# Designing a nanobody against a bacterial amidase

The target is a bacterial N-acetylmuramoyl-L-alanine amidase, a type of enzyme that cleaves cell-wall peptidoglycan.

Target sequence: MSPHYTVKFYKGDYKARQLAANADKALGYFEQHFNAVDDPGPKYCHAKVATNASKTSIAMAEWYAKRVAAEFGIPLGFDNGVDKGGRGNGNLIHTAMPAILLEPLFVSNPAGAALARSPDGQKRLAKCLADTVRNFYPNGGKIAFSVGHKYKTSSPNDRGALAYGGGTEAEYAEIVLEIAKQLLETGEVKPCGQ

The binder is a 123-residue nanobody, numbered sequentially along its chain rather than by an antibody scheme.

Starting design: QVQLVESGGGLVQAGGSLRLSCAASGSSVSTSDIGWYRQAPGKERELVAAIESDGETFYADSVKGRFTISRDNAKNTVYLQMNSLKPEDTAVYYCNFEPGGSGGSPGYGIQYWGKGTPVTVSS

Folding the sequences together gives this model.
């Protein structure tokens, strides 16, 4: 019997998303970003946890970062891919469930941006996230997704960083999360036009 | 172009105090998420304190009650007041800055790192 997942996207300012996920009693909270710096060189993978992170949050962040690093042949950043209490702590600290912020690639890096933009790269990233969810919640349940930067009422035009070669961080983040939701709720993502 | 200049580091005896500054130009600290990180020799870089664009502050457990992060919007500067310093606080301290505001523009959503300011706490 396959586990059943219900994946819900939370929108609004970051604290409001967290409180809404708490009220819904989501089992895990996953916010998708892509990294960017004013240097095209960096290409490491990591995930962030809050300063109040549970052991489960830390384990999920490490598992996710390692899964992505292995998938794309890129190095891990920080302590085994885990950045505890880094900037963006307020995106996670108000959650009542295990929560991680995903930073799998640099969109300021040309190769990272190409992966984030490509349909194959997006599908592979989404599978890495779906695998993480299945590993930590093997019995199914309610999963919370949050698109980084986009849908904030206080900053409605925020789309995150511009990616090298075009597009925005939030555009690619949303696509990856939509594919991961499909993988979790229905099994496999079908090729375009099928 | 965003530039960050850290200052205020140095040598201090245990129990002493230092105030680190991170002066920003090219973007506003009032709309940005800002963090102080530190890196001791042979260790990974770790968060010390953060102040988010909404003014909410966060601290590593190892520094709670001893360190205070603040910002002065008029001077476009973020401070880290470090009190009751311990030899374990010896590290290079880095400012990390992510400008907020409208996304999709060059410079927004990109992280900037300072070059670091060394702090040595002697026993």

The site on the target consists mostly of loops, including N35 to D38, F78 and D79, and G85 to R87, with strand residues such as D83 and the helix residue N89 nearby.

All structures and binding effects here are computed, not measured. Each trial mutates the current lead, the best design up to that point. The first lead is the starting design, which has no reliable modelled position on the target.

## Trial 1: N96I

What is the verdict on N96I, at the base of the binder's CDR3: tighter, looser or the same binding?

Prediction: Much tighter. The binder now settles on the target, although I96 makes no consistent contact with it. Replacing a polar amide with a branched hydrophobic side chain may help indirectly, by supporting the shape of CDR3. This variant becomes the current lead.

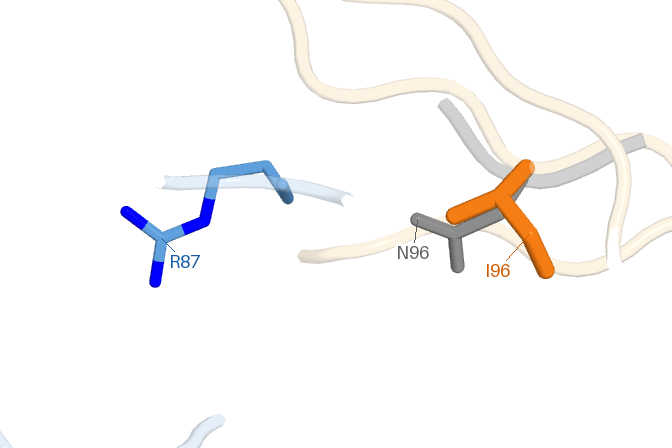
N96I near target R87, with the old side chain in gray, the new one in orange and the target in blue. Each close-up shows one of several predicted models, with close polar atoms joined by dashes; the description keeps to bonds found in a majority of the models.

## Trial 2: S105V

Where does S105V, in CDR3, land relative to the current lead?

Prediction: Far below it. S105 has no lasting contact with the target, yet with valine the binder can no longer be placed reliably. This glycine-rich loop may need a small or polar residue here to keep its shape.

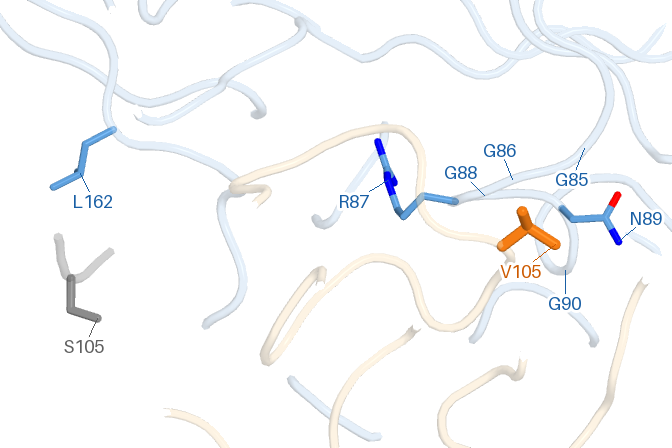
S105V laid onto the earlier design's pose, with target G85 to G90 and L162.

## Trial 3: E98D

Would E98D, also in CDR3, bind more weakly or more strongly than the current lead?

Prediction: More weakly, most likely. Both glutamate and aspartate lie against target R87 and form a salt bridge with it, so the contacts do not explain the drop. The longer glutamate may meet the arginine at a better angle.

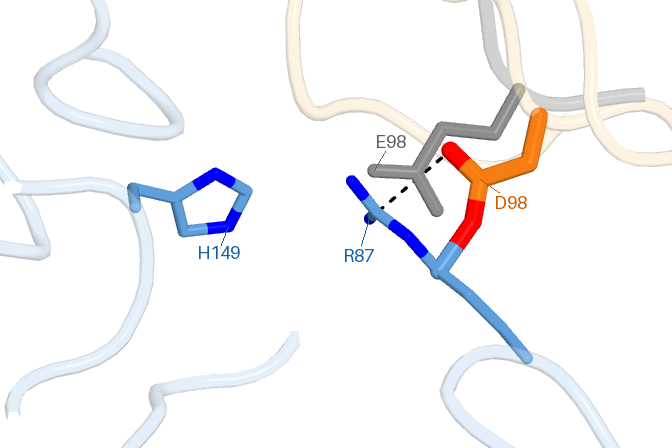
E98D with target R87 and H149.

## Trial 4: G103L

Which bin does the CDR3 mutation G103L belong in: stronger binder, weaker binder or no change?

Prediction: Much weaker binder. G103 only grazes target N157 and D158, and leucine leaves the binding position uncertain. Its bulk may not fit beside these polar residues, or the loop may need glycine's backbone freedom.

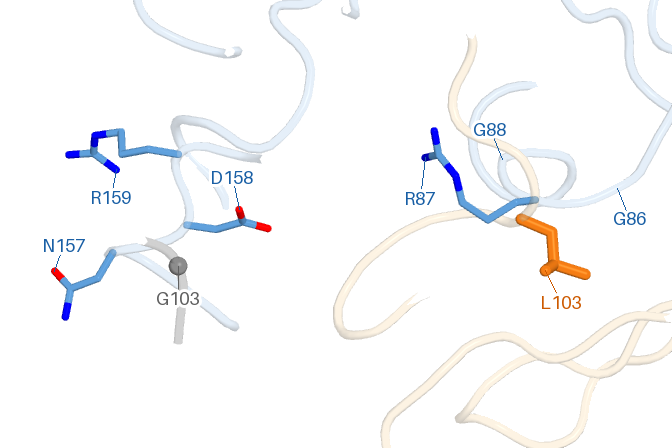
G103L laid onto the earlier design's pose, with target G86 to G88 and N157 to R159.

## Trial 5: E52F

Does E52F, in CDR2, retain less affinity than the current lead?

Prediction: Yes, far less. E52 hydrogen-bonds to the backbone of target G90. Phenylalanine cannot make that bond, and no dependable complex emerges. A large nonpolar ring probably suits this stretch of backbone poorly.

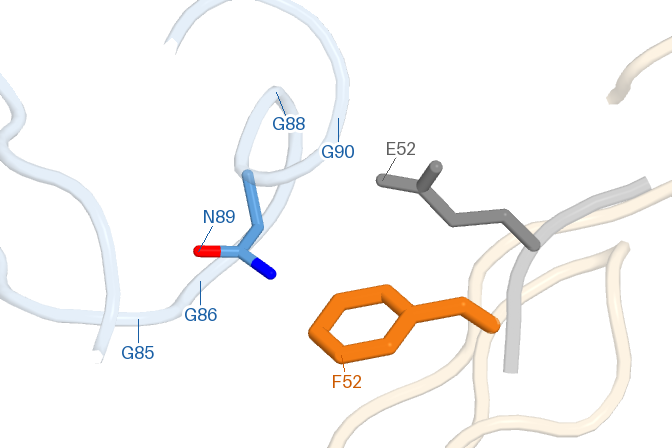
E52F with target G85, G86 and G88 to G90.

## Trial 6: F58L

If we swap in F58L, in CDR2, does the binder hold on any differently?

Prediction: Yes, it loses much of its hold. F58 rests against target N89 and I93, whereas leucine reaches only N89. The smaller side chain seems to give up contact and offer nothing in return.

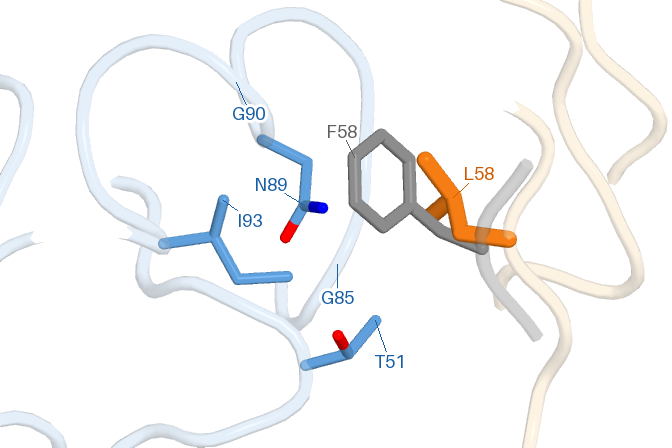
F58L with target T51, G85, N89, G90 and I93.

## Trial 7: I110K

Is binding tighter, looser or the same with I110K, in CDR3?

Prediction: Looser. I110 nestles against target A36, V37 and D38. Lysine keeps the A36 and V37 contacts and forms a salt bridge with D38, while binder R45 loses touch with target F78. The new charge pair apparently does not make up for isoleucine's hydrophobic fit.

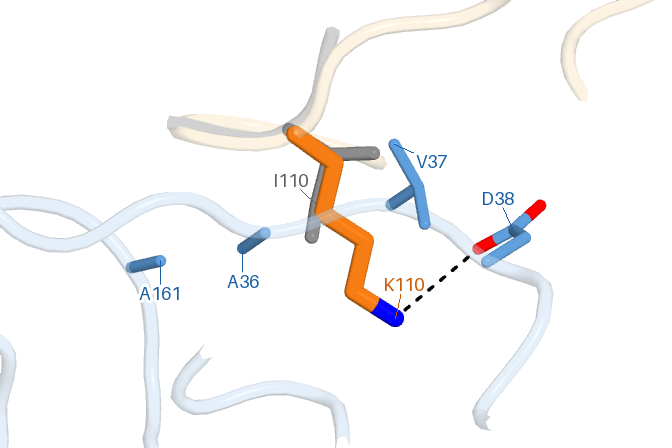
I110K with target A36, V37, D38 and A161.

## Trial 8: I110A

Does I110A land above the current lead, below it or on par?

Prediction: Far below. With only a methyl group in place of the isoleucine that covers target A36 to D38, the model finds no convincing placement. Together with the lysine result, this suggests that position 110 needs both bulk and hydrophobic character.

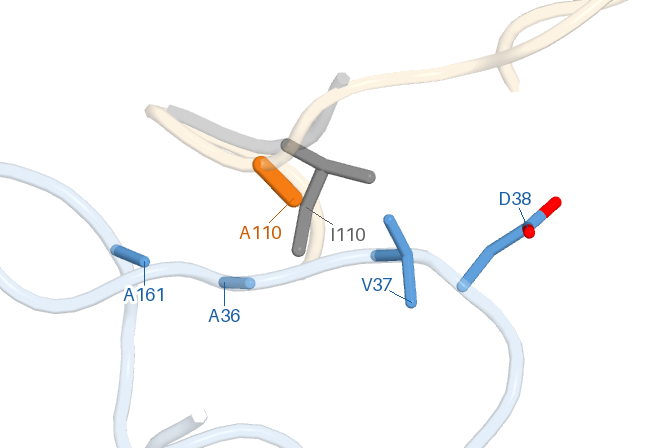
I110A with target A36, V37, D38 and A161.

## Trial 9: Q111A

Would Q111A, the next position in CDR3, weaken or strengthen binding?

Prediction: Weaken it, most likely. The hydrogen bond between position 111 and target A36 joins backbone to backbone, so it survives, and binder I96 gains contact with target R87. These contacts do not account for the loss.

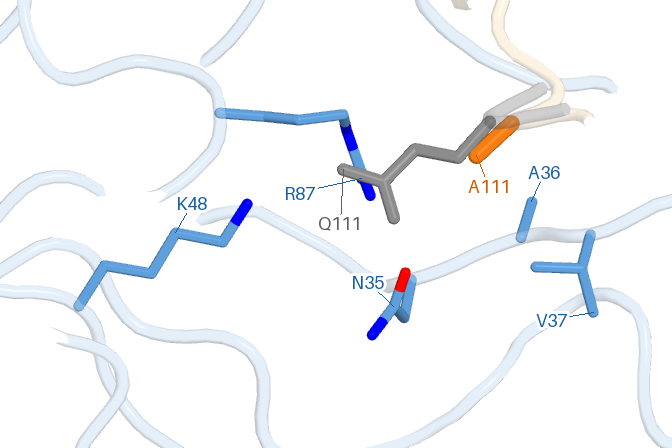
Q111A with target N35 to V37, K48 and R87.

## Trial 10: Q111D

How should Q111D be sorted: stronger binder, weaker binder or no change?

Prediction: Much weaker binder. Aspartate keeps the backbone bond to target A36 and adds a salt bridge with target R87. Binder I96 also meets R87, and binder E52 gains a hydrogen bond to the target's N89 backbone, but binder R45 parts from target F78. One possible cost is crowding another negative charge around an arginine already paired with binder E98.

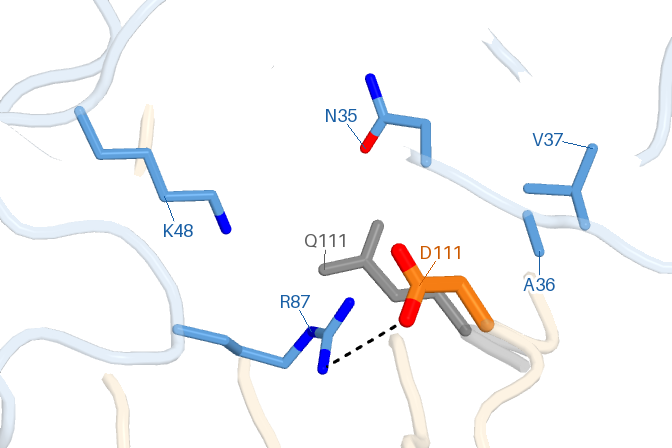
Q111D with target N35 to V37, K48 and R87.

## Trial 11: F58R

Does the CDR2 mutation F58R leave less affinity than the current lead has?

Prediction: No, it holds more. Arginine gives up phenylalanine's contact with target I93 but keeps N89, lies along T51 and G85, and hydrogen-bonds to the backbone of G85 and G86. Binder E52 loses its bond to target G90, so that bond appears dispensable. Unlike leucine, arginine has the reach and hydrogen-bond donors to engage this glycine-rich loop, which plausibly explains the gain. F58R joins N96I in the current lead.

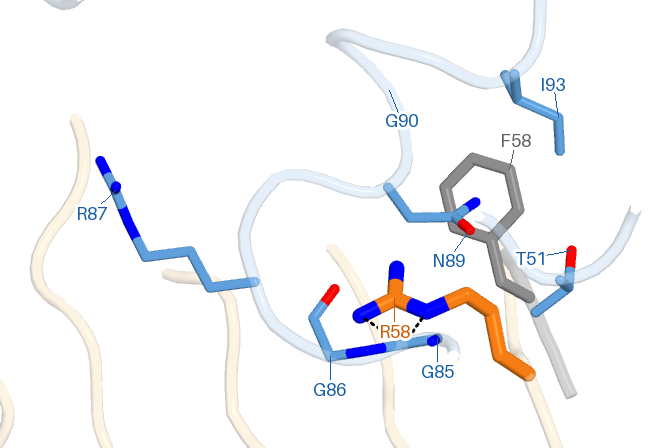
F58R with target T51, G85 to R87, N89, G90 and I93.

## Trial 12: G109H

Does swapping in G109H, in CDR3, change the binder's hold?

Prediction: Yes, it loses hold. G109 just brushes target A36 and A161. Histidine instead presses against target H149, D158 and G160 and hydrogen-bonds to D158, while binder Y108 loses its own contacts with D158 and G160. Binder Q111 gains hydrogen bonds to target N35 and the A36 backbone, plus contact with V37. The rearrangement may strain a loop that prefers glycine here.

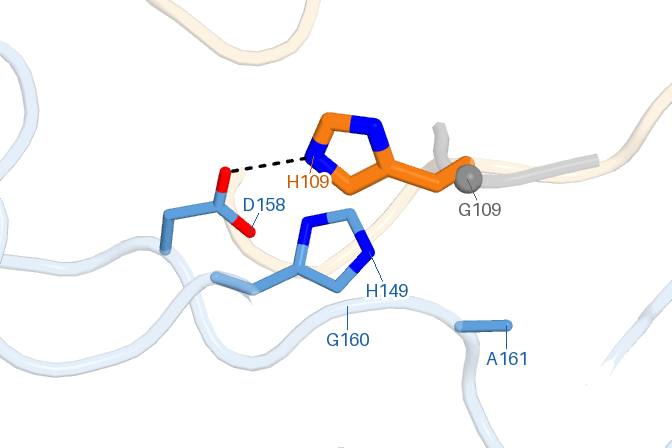
G109H with target H149, D158, G160 and A161.

## Trial 13: Y108W

What is the verdict on Y108W, in CDR3: tighter, looser or the same?

Prediction: Looser. Y108 sits against target D158 and G160 and hydrogen-bonds to D158. Tryptophan loses that bond and only skims G160 and A161, though binder Q111 gains a backbone-to-backbone bond with target D38. The larger ring may be awkward to accommodate.

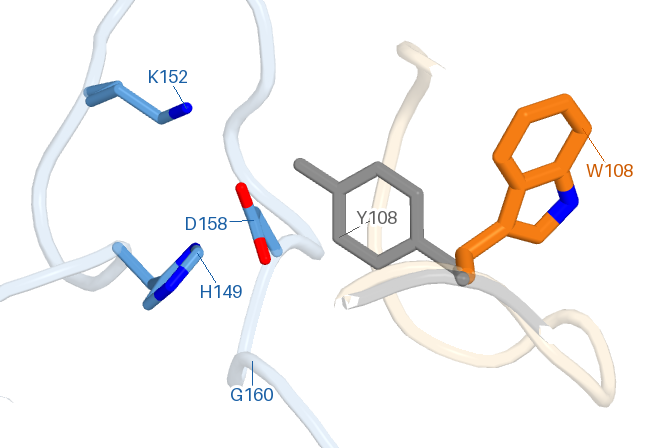
Y108W with target H149, K152, D158 and G160.

## Trial 14: Q111A

Where does Q111A land relative to the current lead, which now carries R58?

Prediction: About on par. The backbone bond to target A36 persists, although the binder shifts on the target. The same mutation was unfavorable in trial 9, so the value of the glutamine side chain seems to depend on the rest of the design. The lead keeps Q111.

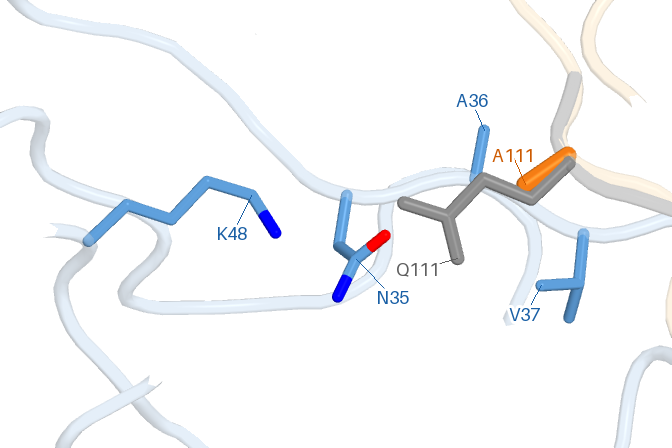
Q111A with target N35 to V37 and K48.

## Trial 15: Y108N

Would Y108N bind more weakly or more strongly than the current lead?

Prediction: More strongly, most likely. Like tryptophan, asparagine gives up tyrosine's hydrogen bond to target D158 and only lightly meets G160 and A161. Contacts therefore cannot explain their opposite outcomes. A small polar residue may simply sit more comfortably in this loop than a large ring. Y108N is carried forward.

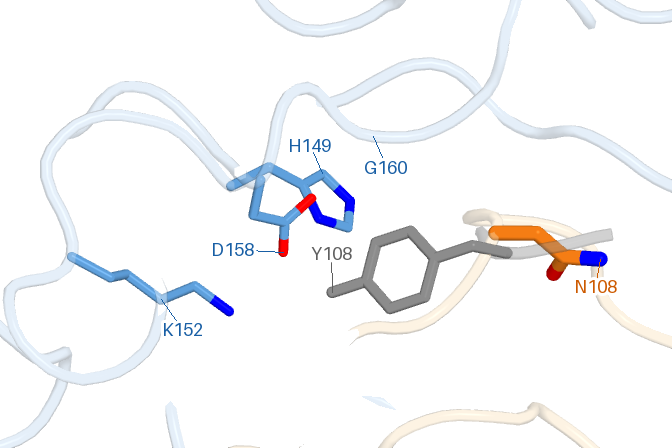
Y108N with target H149, K152, D158 and G160.

## The final design

The best design combines N96I, F58R and Y108N. It has a confidently modelled interface and is predicted to bind far better than the starting design.

Final sequence: QVQLVESGGGLVQAGGSLRLSCAASGSSVSTSDIGWYRQAPGKERELVAAIESDGETRYADSVKGRFTISRDNAKNTVYLQMNSLKPEDTAVYYCIFEPGGSGGSPGNGIQYWGKGTPVTVSS

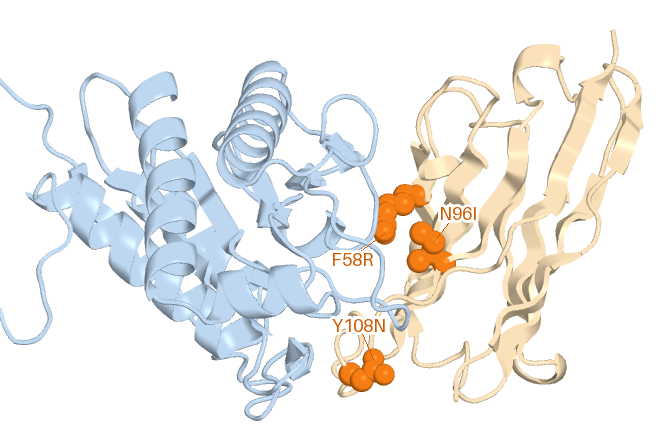
The whole final complex, with the target in pale blue, the binder in pale orange and the side chains that differ from the start as orange spheres.

## What this target wants from a binder

The predictions favor acidic partners for target R87, supplied by binder D33 in CDR1 and by E98, where glutamate does better than aspartate. At binder position 58, they favor arginine, whose long side chain can donate hydrogen bonds to the target's G85 and G86 backbone. Target A36 to D38 is best served by the hydrophobic bulk of binder I110, alongside the backbone bond from Q111 to A36 and Y112 resting on D38.

The binder's framework also contributes, though these contacts go untested by mutation. Its Y37, E44 and R45 gather around target F78, with Y37 hydrogen-bonding to target D83 and R45 to target Y44. Binder L47 lies against target G85.

Among binder positions with little direct contact, the predictions favor isoleucine at 96, asparagine at 108, serine at 105 and glycine at 103 and 109. They argue against adding bulk at those last four positions, placing phenylalanine at 52, shrinking 58 or 110, and introducing lysine at 110 or aspartate at 111. An extra salt bridge or hydrogen bond is not enough by itself to improve predicted binding.